Biochemist: The target is the tRNA(fMet)-specific endonuclease VapC from Pirellulales.

Its sequence is: MRVLLDTSVVVRLAQPTTPSCKAVLNTLDELGQQGYEFCIVPQVIYEYWVVVTRPLANNGLAFSADDTTLEIAKLASLFTVLRDERTVFEHWQQLVTSYKVIGKNAHDARIVAAMHRHGINDLLTLNPKDFRRYAKINLLGVLPTTGN

The starting minibinder is: MVKFFDGSDPALRRLRRRLFRAYFAYMRLLFDFPGPEAEELDRRFEREFERFDALYDEVEARR

The predicted pose of the binder on its target:
């Protein structure tokens, strides 16, 4: 079983003192015990870079480029990094055309395109509502509270 | 540099699982108890990362 982690999940690992990081860690631990293999794609890596290096005033974490390089090396050892295959673009084009995707949501559609290209059906995200339109993927949620 | 591990090598998979457990032990302790104990788990994670990285290079050299 493979699960793709989107940027929202991976960025939380850069914020270890937050409740959302703890919720992500608990979810990853549970999925790992179920036998899941955790995957990311290069899009997640470049989006991670953008978020963590952005200034604090712009909702970033103000990481240096050197620190971010080291963190990405660690993430790439923890998770399977799938390649940007040539046909991901064709999958993406089909998705944005079929679902009439606009604006920044086109980035989420590219995540789904990569899942289709690699035959991955399970997505872990903190923002399941952004992916609900895509019928062929299973959304796994990170739940910050018990009993929901 | 990002290393593209596709999950095909069993020894690398086993080391990754060990690395993952070391990472989670460190991250959980850091969240609850920052200090010397968390630093020791960080050093353990770094040692496991170095072992994974070295084996990765060895496996890739054989391809």
């Amino acid at each position: 079983m493979r699960v793709l982690l989107d940027t929202s999940v991976v960025v939380r690992l850069a914020q270890p003192t937050t409740p959302s990081c703890k919720a992500v860690l608990n979810t990853l631990d549970e999925l790992g015990q179920q036998g899941y293999e955790f995957c990311i794609v290069p899009q997640v890596i470049y989006e991670y870079w953008v978020v963590v290096t952005r200034p604090l005033a712009n909702n970033g974490l103000a990481f240096s480029a050197d620190d971010t390089t080291l963190e990405i090396a660690k993430l790439a050892s923890l998770f399977t990094v799938l390649r940007d295959e040539r046909t991901v673009f064709e999958h993406w084009q089909q998705l944005v055309t079929s679902y009439k995707v606009i604006g920044k949501n086109a980035h989420d559609a590219r995540i789904v395109a990569a899942m289709h290209r690699h035959g991955i059906n399970d997505l872990l995200t903190l923002n399941p509502k952004d992916f609900r339109r895509y019928a062929k993927i299973n959304l796994l949620g990170v739940l910050p509270t018990t009993g929901n | 540099m990002v290393k593209f591990f596709d999950g095909s090598d069993p020894a690398l998979r086993r080391l990754r699982r060990r690395l993952f457990r070391a990472y989670f032990a460190y991250m959980r302790l850091l969240f609850d108890f920052p200090g010397p104990e968390a630093e020791e788990l960080d050093r353990r994670f770094e040692r496991e990362f170095e072992r994974f990285d070295a084996l990765y290079d060895e496996v890739e050299a054989r391809r």

Structural biologist: All the structures and outcomes here are computed predictions about the interface, not measurements.

Biochemist: The first trial is F31L in the binder. What happens?

Structural biologist: F31, on the first helix, rests against target T17, T18, P19 and K22. The replacement ranks about the same, so the starting design remains the parent, the best so far and the basis for the next trial. Leucine touches target P16, T17 and K22, apparently an even trade.

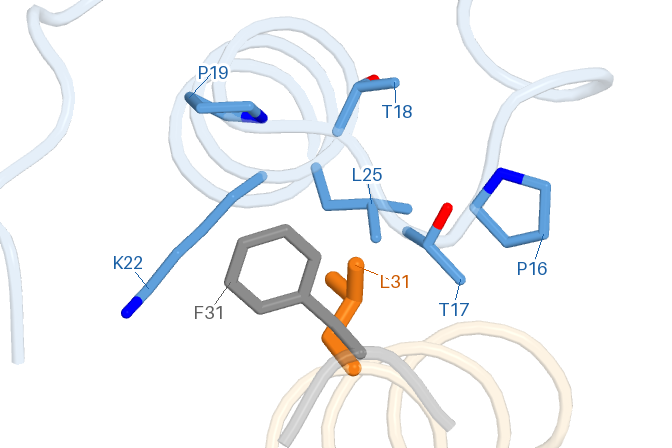
F31L near target P16, T17, T18, P19 and K22, with the old side chain gray, the new one orange and target residues blue. Only one of the repeated predictions is pictured each time, with dashes for its possible hydrogen bonds; the text follows the consensus of the predictions, so the two can differ.

Biochemist: And F31Y, against that same target patch?

Structural biologist: Predicted binding is essentially unchanged, and F31 stays. Tyrosine keeps the same partners, so its hydroxyl seems to add little.

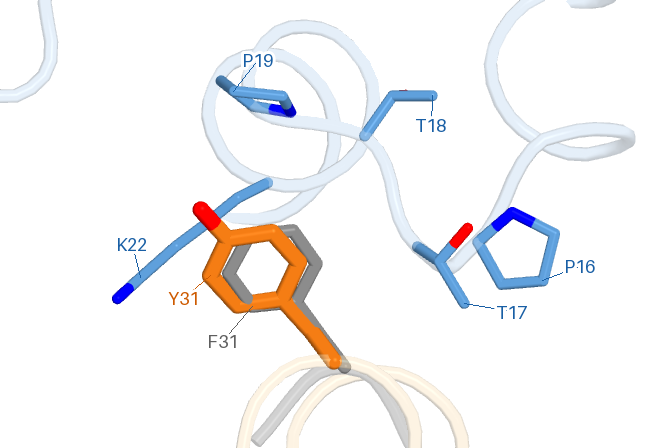
F31Y with target T17, T18, P19 and K22.

Biochemist: What about F24I?

Structural biologist: Binder F24, also on the first helix, contacts target L25 and L28. The replacement is expected to enhance affinity and enters the parent. Isoleucine touches target D29 instead, while binder F20 loses target L78. A smaller side chain may fit better here, though the contacts don't establish why.

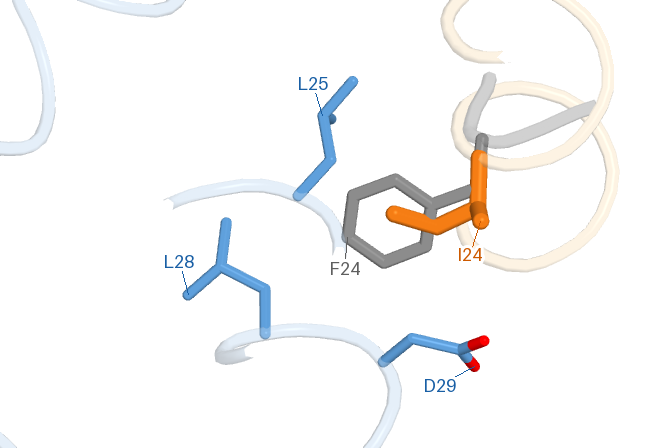
F24I with target L25, L28 and D29.

Biochemist: One helical turn back, how does F20L fare?

Structural biologist: In this parent, F20 lies against target L28 and F38. The ranking hardly moves, and the replacement is set aside. Leucine keeps target F38 and binder I24 picks up target L28, perhaps compensating, while binder F49 loses target A73.

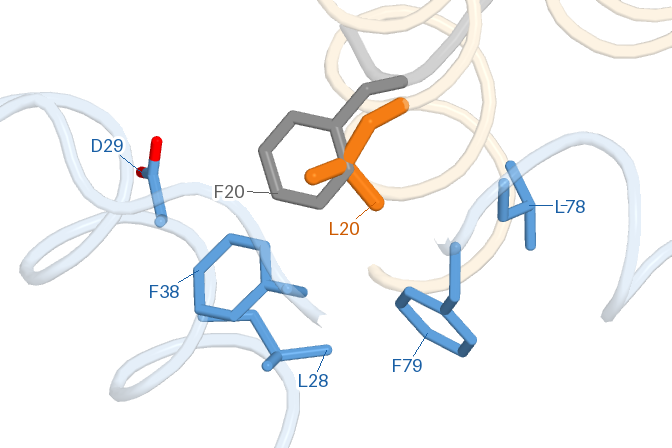
F20L with target L28, F38 and L78.

Biochemist: What does Y23F/I24P do?

Structural biologist: Binder Y23 touches target L13 and L78, and I24 meets target D29. The pair ranks far worse and is dropped. The binder can no longer be placed reliably on the target. Proline lacks the backbone NH that a helix uses for hydrogen bonding, making it the likelier cause, but neither replacement is tested alone.

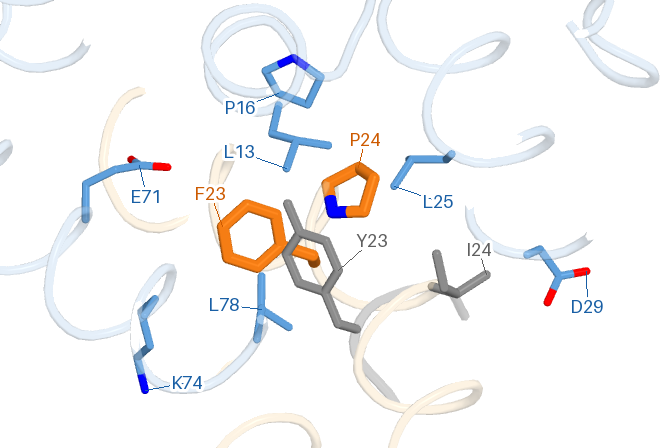
Y23F/I24P with target L13, L25, D29 and L78.

Biochemist: And V2Y/E46Q?

Structural biologist: V2, in the binder's opening loop, contacts target I45 and V81, and E46, on its second helix, forms a salt bridge with target K74. The modelled interface holds about level, so neither is kept. Tyrosine shifts to target T69 and I72, glutamine has no lasting partner, and binder F4 loses target L82 and R83. Gains and losses may cancel.

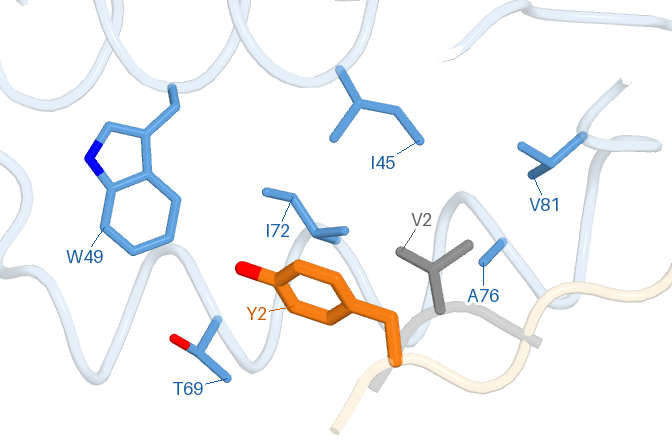
V2Y with target I45, T69, I72 and V81.

Biochemist: What comes of F5D/F20L?

Structural biologist: Binder F5, in the opening loop, only grazes target T80, while F20 contacts target L28 and F38. Together the replacements are predicted to strengthen binding, and both carry forward. D5 makes a backbone-to-backbone hydrogen bond with target V81, and L20 keeps target F38. Binder F4 gains target P42, and I24 gains target L28. Since F20L alone is neutral, F5D probably makes the difference, perhaps by letting the loop settle against the target.

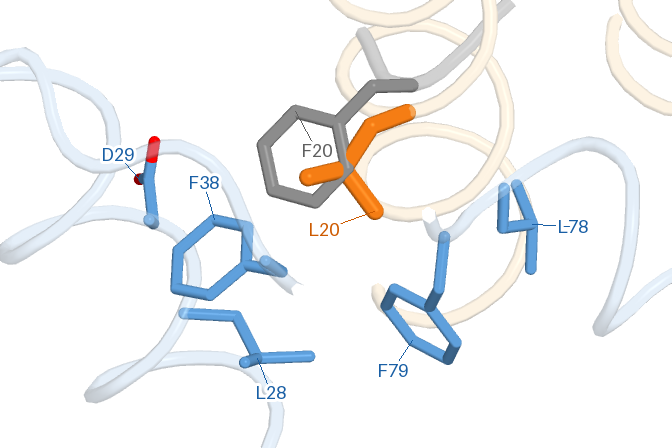
F20L with target L28, F38 and F79.

Biochemist: How about F49L, on the second helix?

Structural biologist: F49 sits against target A73 and S77. The modelled interface improves, making this the parent. Leucine just brushes target S77, but binder D53 now hydrogen-bonds to that serine. Removing the ring may make room for the polar contact.

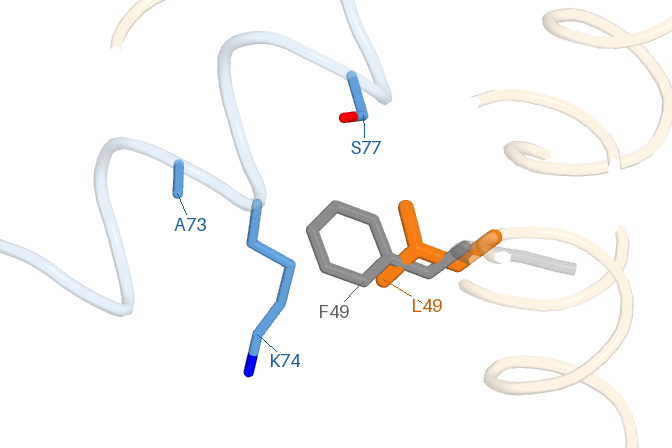
F49L with target A73, K74 and S77.

Biochemist: What happens with R16K, on the first helix?

Structural biologist: R16 lies along target L78, F79 and T80, hydrogen-bonding to T80 and the backbone of S77. Lysine is expected to reduce affinity, so arginine stays. K16 bonds to the target backbone at A76, S77 and F79 but loses L78 and T80. Positive charge alone seems insufficient, and arginine's broad, flat tip may span this patch better.

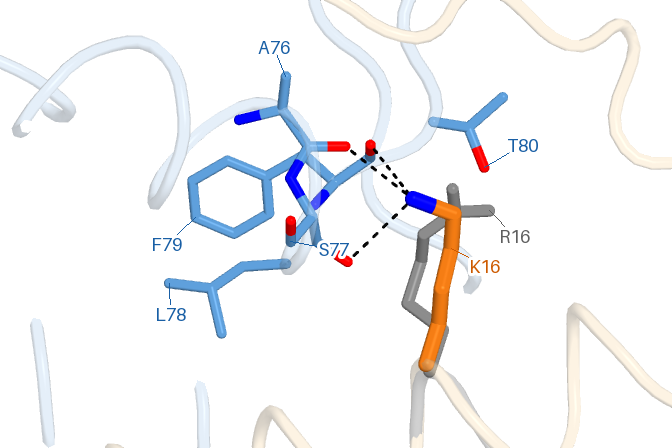
R16K with target A76, S77, L78, F79 and T80.

Biochemist: And D5K?

Structural biologist: Binder D5 touches target T80 and pairs with the backbone of V81. This trial ranks worse and is discarded. Lysine hydrogen-bonds to target S77 instead, and binder V2 leaves target I45 and V81 for I72. That suggests the loop shifts, so the choice of side chain may influence even a bond made by the backbone.

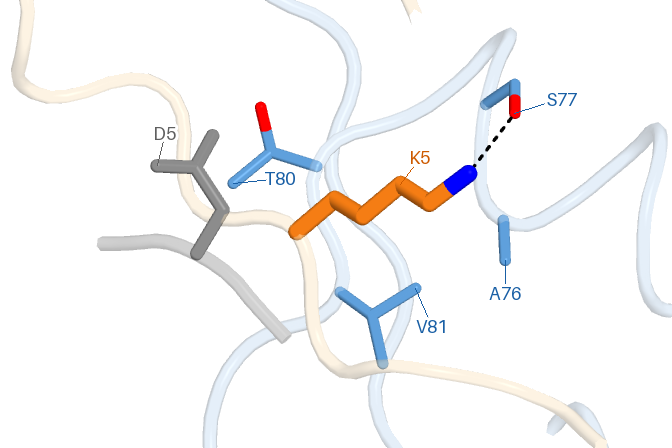
D5K with target S77, T80 and V81.

Biochemist: What is the result of F4M/R28Y?

Structural biologist: Binder F4 nestles against target P42, V81, L82 and R83. R28, on the first helix, hydrogen-bonds to target N26 and forms a salt bridge with D29. The modelled interface deteriorates, and the parent stands. Methionine keeps only target V81 and R83, while tyrosine keeps N26 and gains L25 but loses D29. Binder F31 gains target C21 and L25, and binder R63 approaches the like-charged target R83. Either replacement could be responsible.

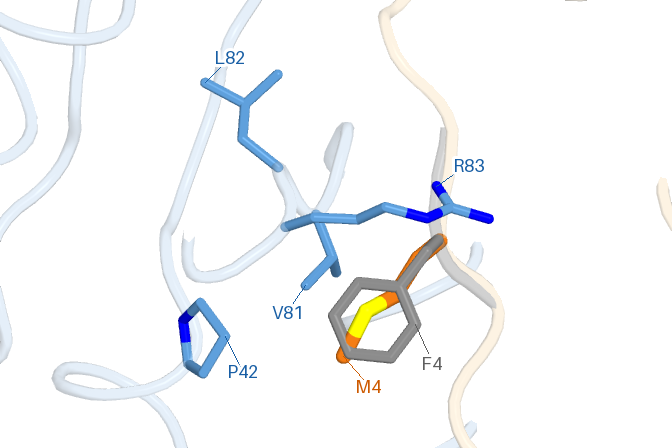
F4M with target P42, V81, L82 and R83.

Biochemist: What about R16W?

Structural biologist: Binder R16 holds the target stretch from S77 to T80. Tryptophan is predicted to weaken binding greatly and is rejected. No dependable bound arrangement emerges. Presumably the rigid, neutral ring cannot reproduce arginine's reach and hydrogen bonds.

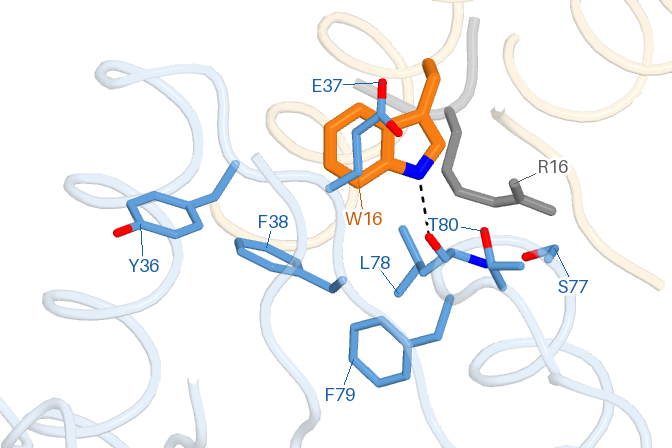
R16W with target E37, S77, L78, F79 and T80.

Biochemist: How does D42E/E50R compare with the parent?

Structural biologist: Both sit on the binder's second helix, without persistent target contacts. The pair ranks better and is adopted. Neither new residue engages the target, so contacts don't explain it. Helix stability or overall charge could contribute.

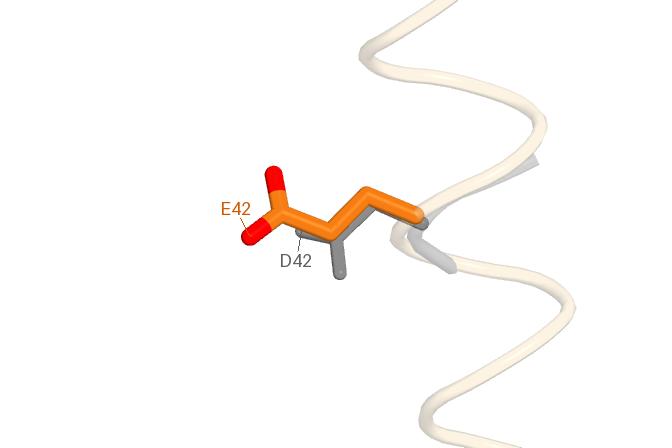
D42E, with no target residue near enough to show.

Biochemist: And F33P?

Structural biologist: F33 lies in the loop between the binder's helices and has no regular target partner. The replacement is expected to reduce affinity, so it is left out. Proline has no partner either, but binder R13 loses its salt bridge with target E37. A constrained loop might shift the first helix.

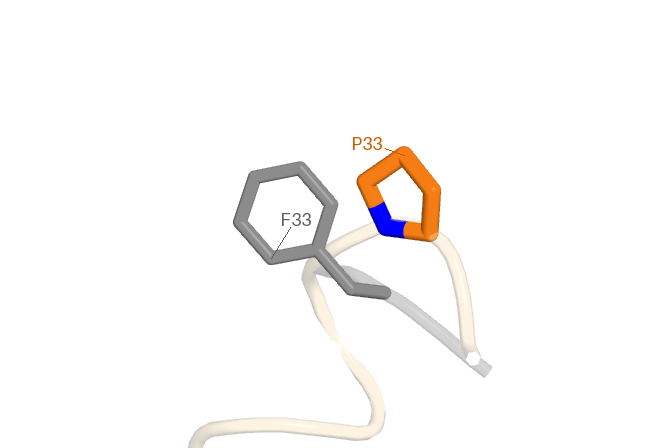
F33P, with no target residue within drawing range.

Biochemist: What does L29A do?

Structural biologist: Binder L29, on the first helix, makes no sustained contact with the target. Alanine is predicted to strengthen binding and joins the parent. It also stays off the target, but binder D32 gains a salt bridge with target K22, while binder D5 comes near the like-charged target E37. Any benefit appears indirect.

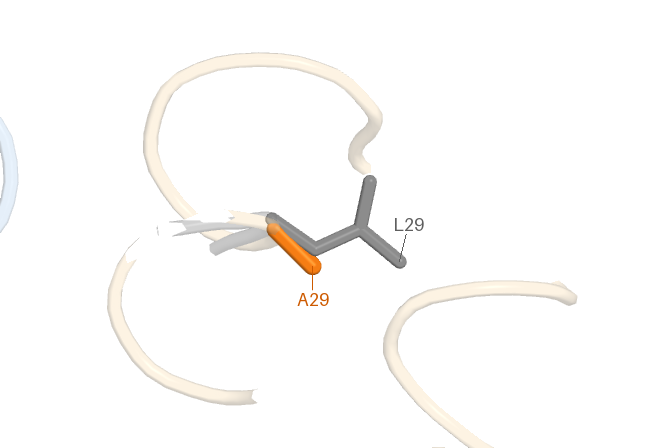
L29A, with no target residue close enough to appear.

Biochemist: What comes of F4W/L19I?

Structural biologist: Binder F4 rests on target P42, V81, L82 and R83, while L19, on the binder's first helix, sits against target S77 and L78. The pair ranks worse, and neither is kept. Tryptophan has the same partners as phenylalanine, but isoleucine only skims its two. Binder R16 loses target L78 and gains a hydrogen bond to the backbone of A76. Binder D32 loses its salt bridge with target K22, and binder D5 moves away from target E37. Looser packing at position 19 is a plausible cause, though the trial cannot separate it from the larger ring at position 4.

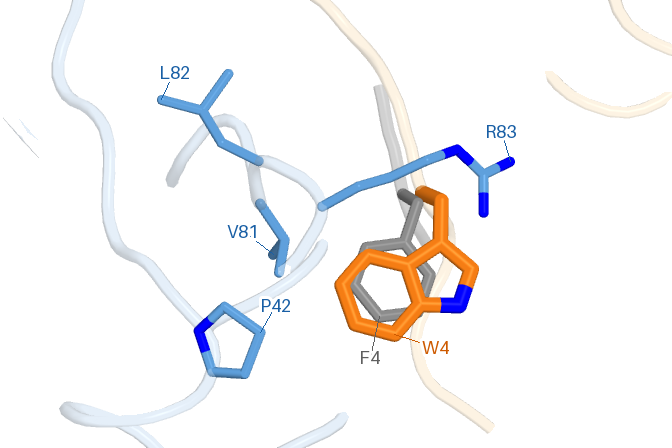
F4W with target P42, V81, L82 and R83.

Biochemist: And L19R by itself?

Structural biologist: Binder L19 covers target S77 and L78. With arginine there, the modelled interface deteriorates sharply, so leucine stays. Arginine still touches both residues and even hydrogen-bonds to target S77, but binder R16 and D53 both lose their hydrogen bonds to that serine. Binder D5 again moves away from target E37. A long, charged side chain probably suits the nonpolar target L78 poorly and displaces the neighbors that hold S77.

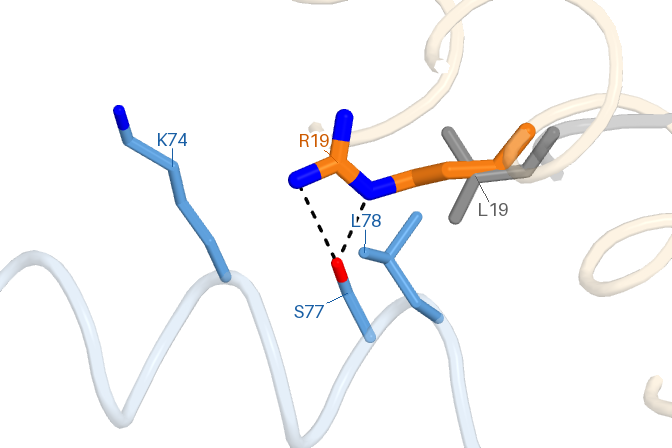
L19R with target K74, S77 and L78.

Biochemist: How does F31Y fare in this parent?

Structural biologist: F31 now touches target T17, T18 and K22. Expected affinity is about the same, and phenylalanine remains. Tyrosine meets the same residues, again suggesting little use for the hydroxyl.

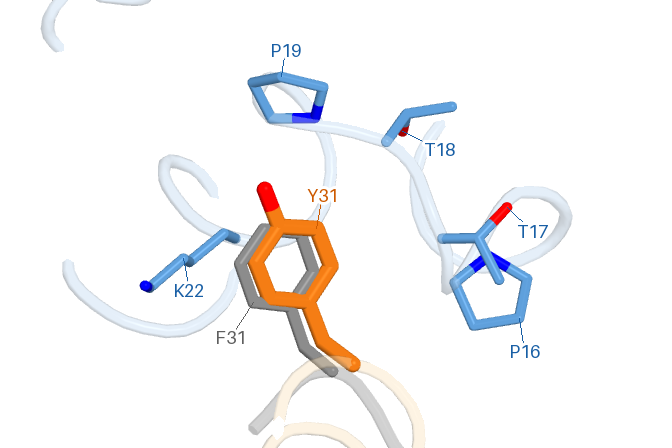
F31Y with target T17, T18 and K22.

Biochemist: What about R28Y/F52L?

Structural biologist: Binder R28 has its hydrogen bond to target N26 and its salt bridge with D29, while F52, on the binder's second helix, leans on target S77. The pair is predicted to weaken binding and is set aside. Tyrosine again keeps target N26 and trades D29 for L25, and leucine still touches S77. Binder D32 and D53 lose their bonds to target K22 and S77, respectively, binder V2 gains target A76, and binder D5 leaves target E37. Both trials containing R28Y rank worse, which points toward the lost D29 salt bridge, but each includes another replacement.

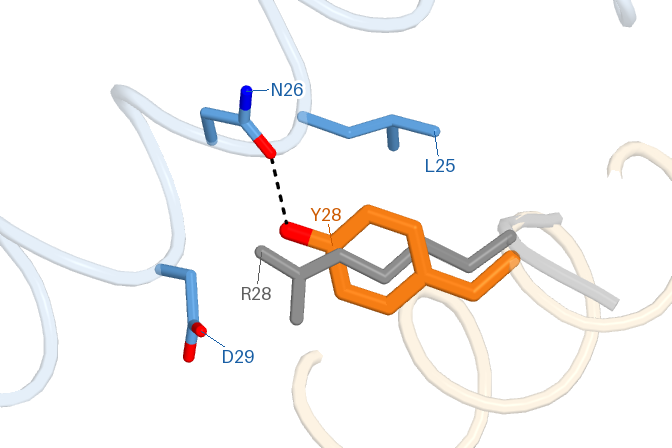
R28Y with target L25, N26 and D29.

Biochemist: Which design ranks best overall?

Structural biologist: It is the one carrying F5D/F20L/F24I/L29A/D42E/F49L/E50R. It ranks far better than the start, and its interface is predicted with confidence.

Its sequence is: MVKFDDGSDPALRRLRRRLLRAYIAYMRALFDFPGPEAEELERRFERELRRFDALYDEVEARR

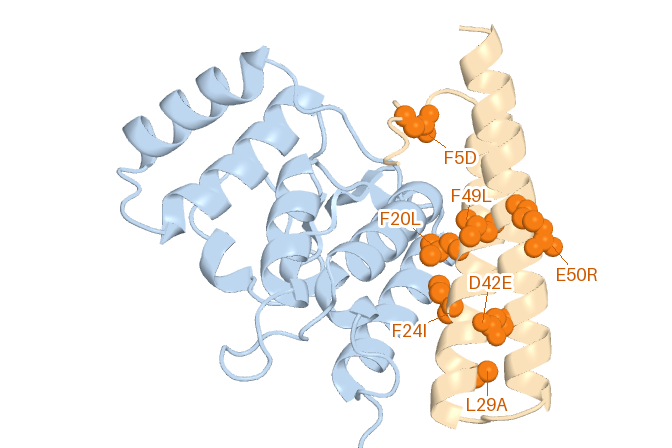
The whole final complex, with the target pale blue, the binder pale orange and the side chains that differ from the start as orange spheres.

Biochemist: So what does this target want from a binder?

Structural biologist: The predictions favor a first helix with a largely nonpolar face, flanked by charged side chains. Binder L19, L20, Y23, I24 and M27 cover a target surface that includes L13, P16, L25, L28, F38 and L78. Bigger is not always better there, since isoleucine outranks phenylalanine at binder position 24 and leucine matches it at 20. Position 31 accepts phenylalanine, tyrosine or leucine. At one end of that face, binder R16 is preferred over lysine or tryptophan for holding target S77 to T80. At the other, binder R28 and D32 pair with target D29 and K22.

In the binder's opening loop, the models favor phenylalanine at position 4, against target P42 and V81 to R83, and aspartate at 5, with its backbone bonded to target V81. On the second helix, binder F45 meets target K74, and leucine at 49 is favored, with binder F52 and D53 engaging target S77.

The predictions argue against arginine at binder position 19 and proline at 33. Less directly, through paired replacements, they also warn against proline within the first helix and against giving up R28. Positions off the interface deserve attention too, since L29A and D42E/E50R are expected to enhance affinity without any lasting target contact of their own.